Mutating a nanobody against a YfcL family protein

The target was a YfcL family protein from Oceanospirillum, possibly a single domain of it. The site lay on its helices, where a hydrophobic patch sat among charged and polar side chains. The binder was a 126-residue nanobody, numbered here sequentially rather than by an antibody scheme. Structures and effects alike were worked out by computation, not by experiment.

Target sequence: MDSFIERADKLSHILREMEKSAAEDELFALGYLIPQLTLVAEYVEPQPHFDQCFTDWLEQVFADDKLSINDQKQIMTLWQSAIEKAGQ

Starting nanobody: QVQLQESGGGLVAAGGSLRLSCAASGNISNFREVGWYRQAPGKERELVASIFGNGFTAYADSVKGRFTISRDNAKNTVYLAMASLKPEDTAVYYCAAQRKGSDYSGLDDEDGVDYWGQGTQVTVSS

Co-folded model of the target and the binder:
């Protein structure tokens, strides 16, 4: 099992690789995810389950930023895709 | 091969309620996203509700506050609770799912739908 920081680093790498081949309509969502993941990895107290911790963080940030539901769905889809690529 | 089977459709008076069920033949934990599309006569098919494996839900504006999507992993079933039904909700409702590992962006793109149900008719009388 990856530690909190190891999981964050793996997912960050995967998201950055996804960004290199991203379609233009994916760039906002990836540009949203990567900085948010960096903040959580550096400033949030480590917890047993990084993926859920970050998912909960995203839902809060979605509300705070008043993102459209279409943006929220695209971000969540790309986040779930990154988790799938990282393995469980 | 995964199969999706809808149930719960029917005729209901305006203001009434229905609950649709989508039973999967496989383990729904293998789905990234499950949702409900609907198609009224002469209209384009539209995604009205979706739920991700982590429990995140999203709704079209036309049904927000009236429809609730949920899942029961133990029963391999996704539900759509529909309240305050209007005649414009009359449509065939389709369960749709995207598998984990898909390269498509989500259920909003019909090409991203890996499994379709056969549809269940909902008719709301005025």
């Amino acid at each position: 099992m990856d530690s909190f920081i190891e999981r964050a680093d793996k997912l960050s790498h995967i998201l950055r690789e996804m960004e290199k081949s991203a379609a233009e309509d994916e760039l906002f969502a990836l540009g949203y995810l990567i900085p948010q993941l960096t903040l959580v990895a550096e400033y949030v107290e480590p917890q047993p389950h990084f993926d859920q911790c970050f998912t909960d963080w995203l839902e809060q940030v979605f509300a705070d930023d008043k993102l459209s539901i279409n943006d929220q769905k695209q971000i969540m889809t790309l986040w779930q895709s990154a988790i799938e690529k990282a393995g469980q | 091969q995964v199969q999706l089977q809808e149930s719960g459709g029917g005729l209901v008076a305006a203001g009434g309620s229905l609950r649709l069920s989508c039973a999967a033949s496989g383990n729904i934990s293998n789905f990234r996203e499950v949702g409900w599309y609907r198609q009224a006569p002469g209209k384009e098919r539209e995604l009205v509700a979706s739920i991700f494996g982590n429990g995140f839900t999203a709704y079209a504006d036309s049904v927000k506050g009236r429809f609730t999507i949920s899942r029961d992993n133990a029963k391999n079933t996704v539900y759509l609770a529909m309240a305050s039904l209007k005649p414009e909700d009359t449509a065939v409702y389709y369960c749709a799912a995207q598998r984990k590992g898909s390269d498509y962006s989500g259920l909003d793109d019909e090409d991203g739908v890996d499994y379709w149900g056969q549809g269940t008719q909902v008719t709301v009388s005025s």

In the starting model, CDR2 supplied the aromatic contacts: binder F56 lay against target E59, F62 and M76, and binder F52 against target M76 and T77. Binder R32 in CDR1 formed a salt bridge with target E84, and binder D108 in CDR3 formed one with target K73. Every mutation below was in the nanobody and was compared with the current lead, initially this starting design.

R32N/F56L/K100Y was scored, and the verdict was a large predicted loss. The complex could not be modelled with confidence. Asparagine removed the charge that R32 had paired with target E84, leucine replaced the ring lying on target F62 and M76, and tyrosine replaced a lysine that had also rested on target E84. With all three changed at once, no single one could be blamed.

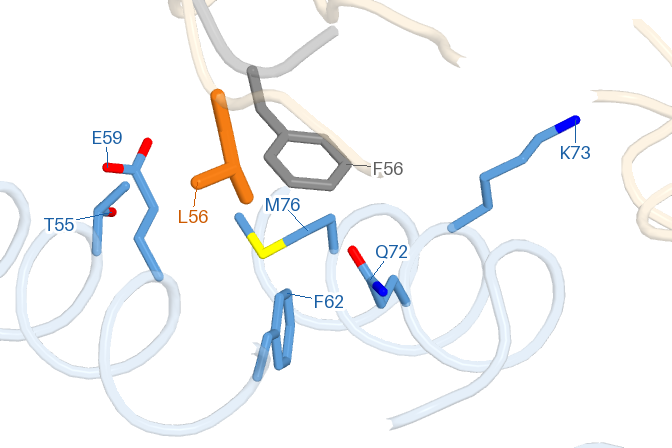
F56L, with the old side chain gray, the new one orange and target residues, including E59, F62 and M76, blue. Only one of the repeated predictions is pictured each time, with dashes for its possible hydrogen bonds; the discussion ignores those that don't recur across predictions.

With R32L/F52V, predicted binding suffered badly, and no reliable binding mode emerged. Leucine could not reproduce the arginine's salt bridge to target E84, and valine offered much less surface than phenylalanine for covering target M76 and T77. Either loss might have been enough.

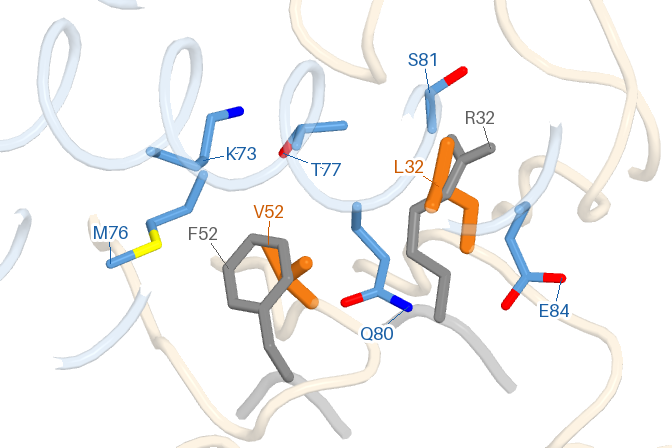
R32L/F52V beside target M76, T77, Q80, S81 and E84.

A58Q/S102R/D108E was evaluated, and the predicted effect on binding was strongly unfavorable. The nanobody's placement became uncertain. Small A58 in CDR2 had fitted against target I69 and K73, S102 in CDR3 had grazed target E84, and D108 had paired with target K73. All three replacements were larger, so crowding was a possible cause, though its source was unresolved.

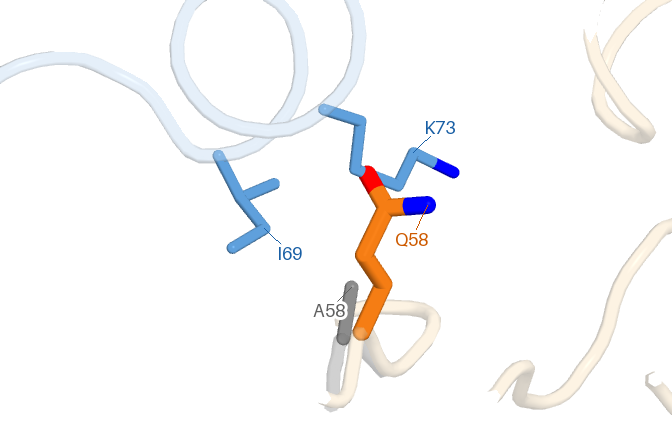
A58Q near target I69 and K73, with the variant laid onto the earlier design's pose.

Applied to this binder, R32K/F56M/Y59W was predicted to be highly detrimental, and it gave no dependable complex. Lysine kept the charge facing target E84 but lacked arginine's broad hydrogen-bonding head. Methionine kept position 56 hydrophobic but gave up the ring, while binder Y59 in CDR2 had only brushed target I69. Seemingly conservative changes were not tolerated together.

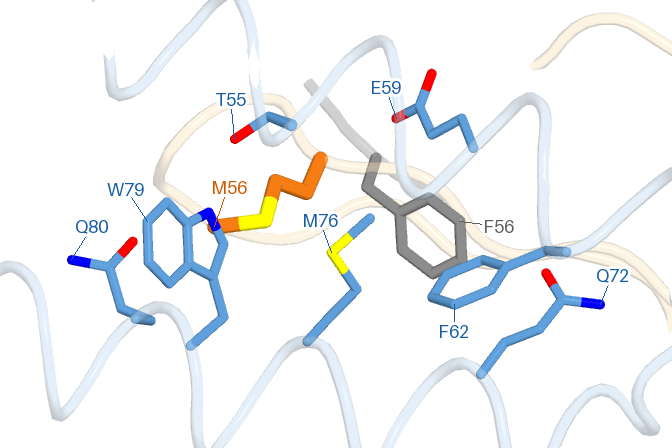
F56M among target residues including E59, F62, M76 and W79.

For Y104G/S105T/D108S, all in CDR3, the call was better predicted binding. Position 104 remained in marginal contact with target T77, and position 105 lost its backbone hydrogen bond to that residue. S108 exchanged the salt bridge with target K73 for a hydrogen bond to the backbone of target N70, while binder L47 in the framework came to rest against target K73. Shedding a bulky, little-used tyrosine may have helped the loop settle, but the mutations were not separated. This variant became the current lead.

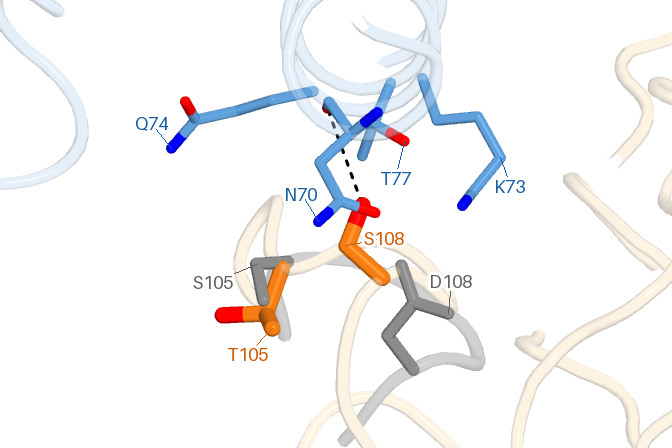
D108S and S105T with target N70, K73, Q74 and T77.

The predicted affinity of E33Q was severely compromised, and the model no longer placed the nanobody convincingly. Binder E33 in CDR1 had made only slight contact with target K73 and T77. Because glutamine is nearly the same shape as glutamate, the result suggested that a negative charge near the target lysine mattered more than those light contacts implied.

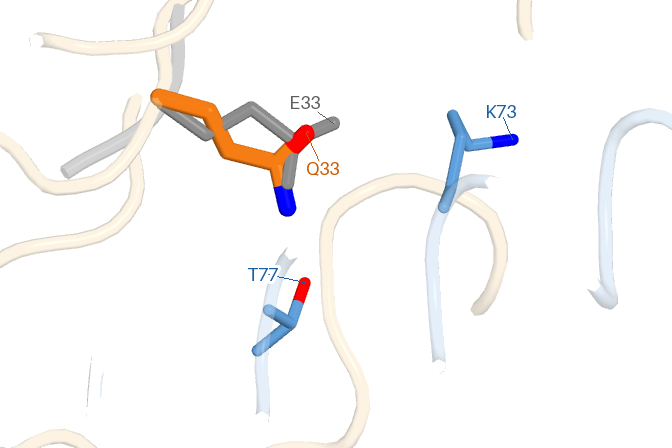
E33Q near target K73 and T77, with the variant laid onto the earlier design's pose.

Scoring D103Y/S108T gave a predicted loss. D103 in CDR3 had been at the fringe of target E26, and tyrosine found no consistent partner. T108 hydrogen-bonded to target K73 in place of the serine's bond to the target N70 backbone, and binder E33 gained a salt bridge with target K73. The new polar contacts did not make clear why the variant fell behind.

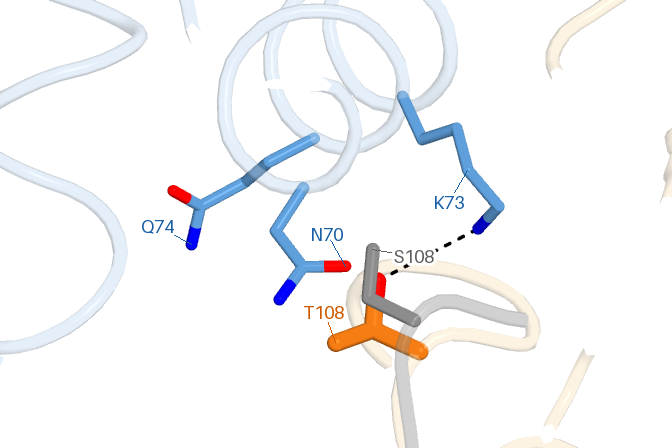
S108T with target N70, K73 and Q74.

With S50N, predicted binding was essentially unaffected. Serine and asparagine at this CDR2 position both only skimmed target K73. Binder E33 gained a hydrogen bond to target T77 while binder L47 lost its contact with target K73, changes that may have offset each other. The mutation was not kept.

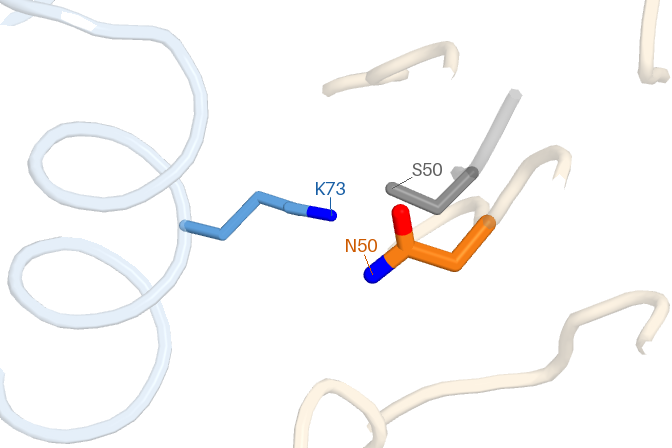
S50N next to target K73.

F56I was evaluated next, and the prediction was strongly unfavorable, with no trustworthy bound arrangement. This single mutation isolated the ring that had lain across target E59, F62 and M76. Isoleucine is hydrophobic too, but it is shorter and branches close to the backbone, so it probably could not cover the same patch.

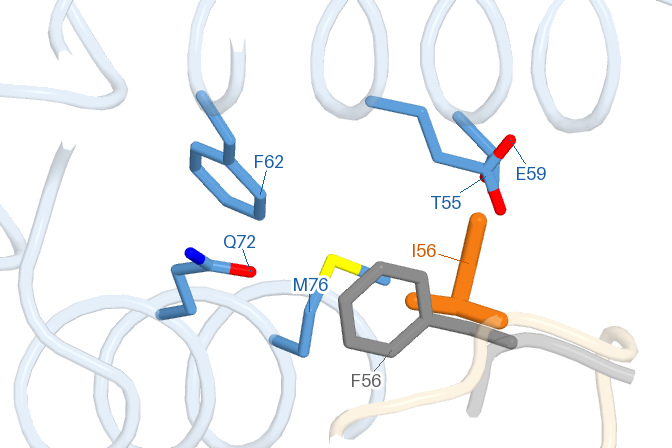
F56I facing target E59, F62, Q72 and M76.

F52I/S108Y was predicted to be very detrimental to binding and also left the complex poorly defined. It removed the ring resting on target M76 and T77 and put a large aromatic where serine had bonded to the target N70 backbone. Both replacements of binder F52 had now fared badly, which hinted that the ring was needed, although neither was tested alone.

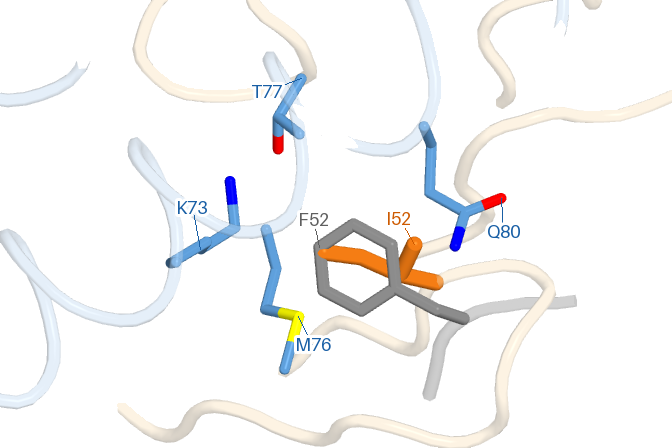
F52I beside target K73, M76, T77 and Q80.

For F56M on its own, the call was far worse predicted binding. Again no credible placement was found. Methionine is longer and more flexible than isoleucine, yet it could not stand in for phenylalanine against target F62 and M76 either. A flat, rigid face seemed to matter there, beyond hydrophobicity alone.

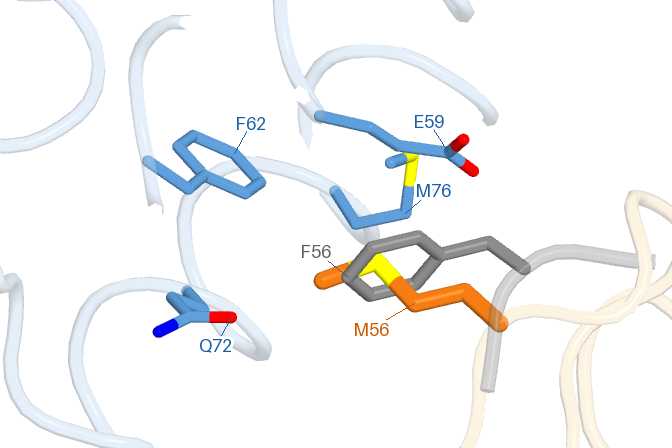
F56M with target E59, F62, Q72 and M76.

The predicted affinity of F56Y was compromised. Tyrosine preserved the contacts with target E59, F62 and M76 and added a hydrogen bond to target Q72, and binder E33 formed a salt bridge with target K73. Keeping the ring apparently kept the binding mode. The hydroxyl may have cost more in lost hydration or fit than its hydrogen bond repaid.

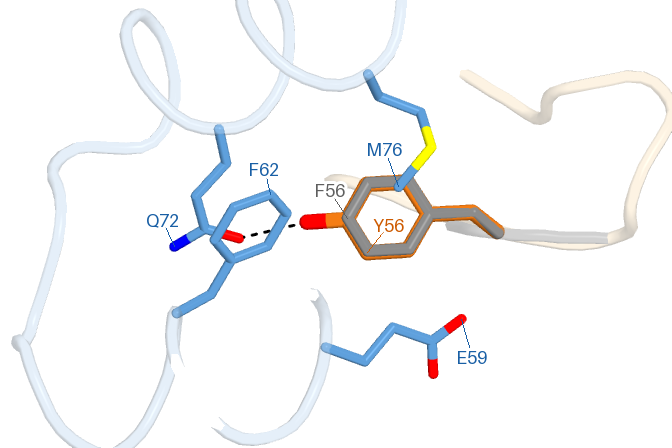
F56Y with target E59, F62, Q72 and M76.

A58S/K100L was scored as a predicted loss. S58 stayed against target K73 but lost the contact alanine had made with target I69, while L100 in CDR3 rested on target E84 as lysine had. A polar hydroxyl may have been a poor neighbor for the target isoleucine, but this pair alone could not establish which mutation was responsible.

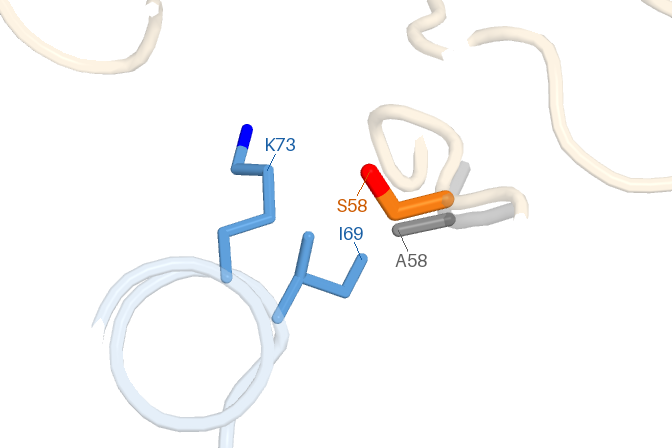
A58S near target I69 and K73.

With Y59W/S108E, predicted binding improved. Binder W59, like the tyrosine before it, made only glancing contact with target I69. E108 gave up the hydrogen bond to target N70 but lay along target K73 and formed a salt bridge with it, as did binder E33. Two carboxylates around one lysine offered a plausible explanation, though a contribution from the tryptophan could not be excluded. Both substitutions had appeared in earlier losing combinations, so neither was harmful in every setting. This variant became the current lead.

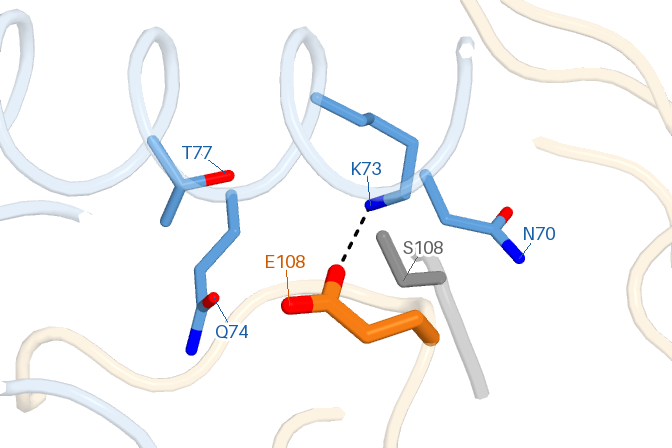
S108E with target N70, K73, Q74 and T77.

On evaluation, R32N/E33Q/L107D was predicted to be strongly unfavorable. N32 lost the salt bridge to target E84 and only grazed target T77 and Q80. Q33 touched target K73 and hydrogen-bonded to target T77, but could not form a salt bridge. D107 in CDR3 lost the leucine's faint contact with target K73. The nanobody shifted, gaining some contacts but losing those of binder A58 and E108 with target K73 and of binder K100 with target E84. Neutralizing both CDR1 charges was a likely cause, in line with the earlier losses involving those positions.

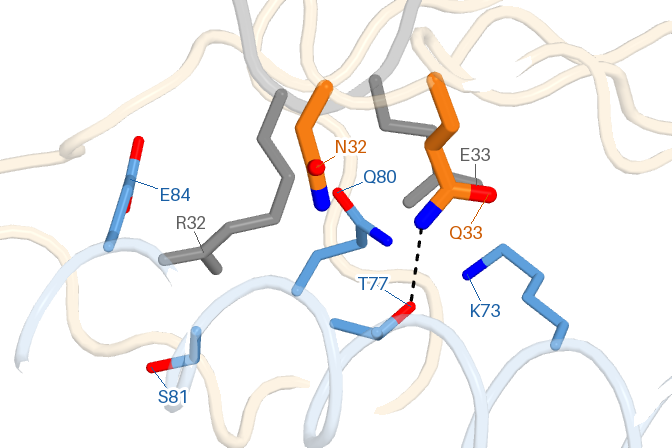
R32N and E33Q with target K73, T77, Q80, S81 and E84.

Applied alone to the current lead, K100L was predicted to be highly beneficial. Leucine lay against target E84 just as lysine had, but the nanobody moved. Binder R32 gained contact with target T77, binder E33 settled against target K73, and framework Y37 hydrogen-bonded to that same lysine. Binder A58 and E108 lost their contacts with target K73, including the E108 salt bridge. K100 had shown no salt bridge with target E84, so a compact hydrophobic side chain may have done the same packing job while allowing a better overall fit. The earlier loss with A58S/K100L therefore pointed toward A58S, although the background also differed. This variant became the current lead.

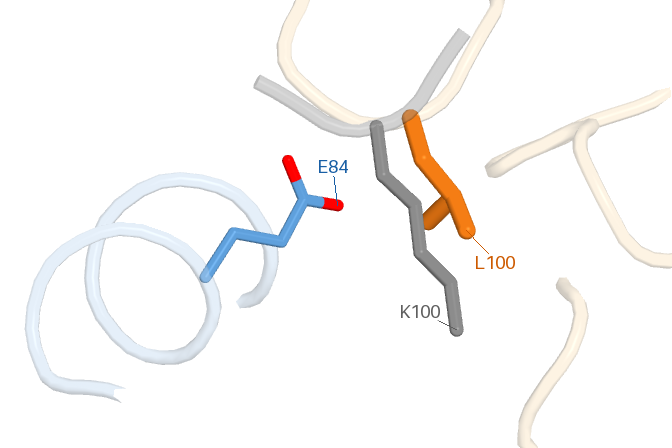
K100L against target E84.

For N54D/F56D/A58D, the call was much worse predicted binding, with no well-defined complex. N54 had lightly touched target T55, M76 and Q80, F56 had covered the hydrophobic patch, and A58 had sat against target I69 and Q72. Three carboxylates in CDR2 probably suited this surface poorly, since they removed the ring and brought negative charge toward target E59.

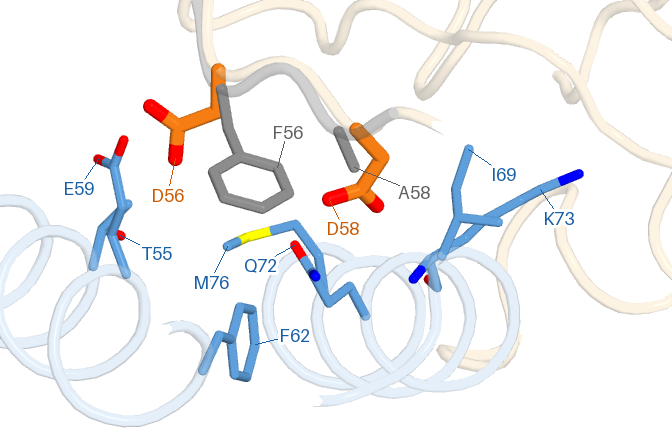
F56D and A58D near target E59, F62, I69 and M76, with the variant laid onto the earlier design's pose.

The best design overall was the lead obtained with K100L, which carried Y59W/K100L/Y104G/S105T/D108E relative to the start. It was predicted to bind far better than the starting nanobody, and its interface was modelled with confidence.

Final nanobody: QVQLQESGGGLVAAGGSLRLSCAASGNISNFREVGWYRQAPGKERELVASIFGNGFTAWADSVKGRFTISRDNAKNTVYLAMASLKPEDTAVYYCAAQRLGSDGTGLEDEDGVDYWGQGTQVTVSS

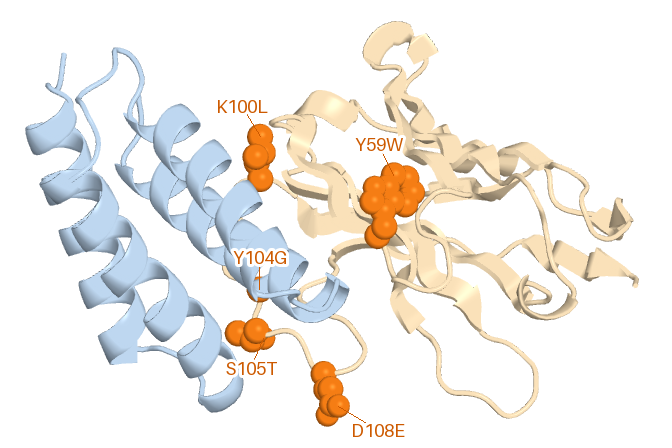
The whole final complex, with the target pale blue, the binder pale orange and side chains that differ from the start as orange spheres.

The predictions favored a binder with two aromatic rings over the target's hydrophobic patch: F56 on target E59, F62 and M76, and F52 on target K73, M76, T77 and Q80. They favored a charged partner on either side of the site, with binder R32 facing target E84 and binder E33 facing target K73, which binder Y37 and L47 also engaged. A small nonpolar residue suited binder position 58 beside target I69, and leucine suited position 100 beside target E84. In the final model, CDR3 added hydrogen bonds from Q98 to target T77 and from the G101 backbone to target E84, plus a salt bridge from D103 to target K85.

The clearest things to avoid were replacing binder F56, even with tyrosine, and neutralizing binder E33. Changes at binder R32, F52 and A58 were also disfavored, though only in combination with other mutations. An extra hydrogen bond or salt bridge did not by itself raise predicted affinity, and the gains came with the two rings and the CDR1 charges left intact.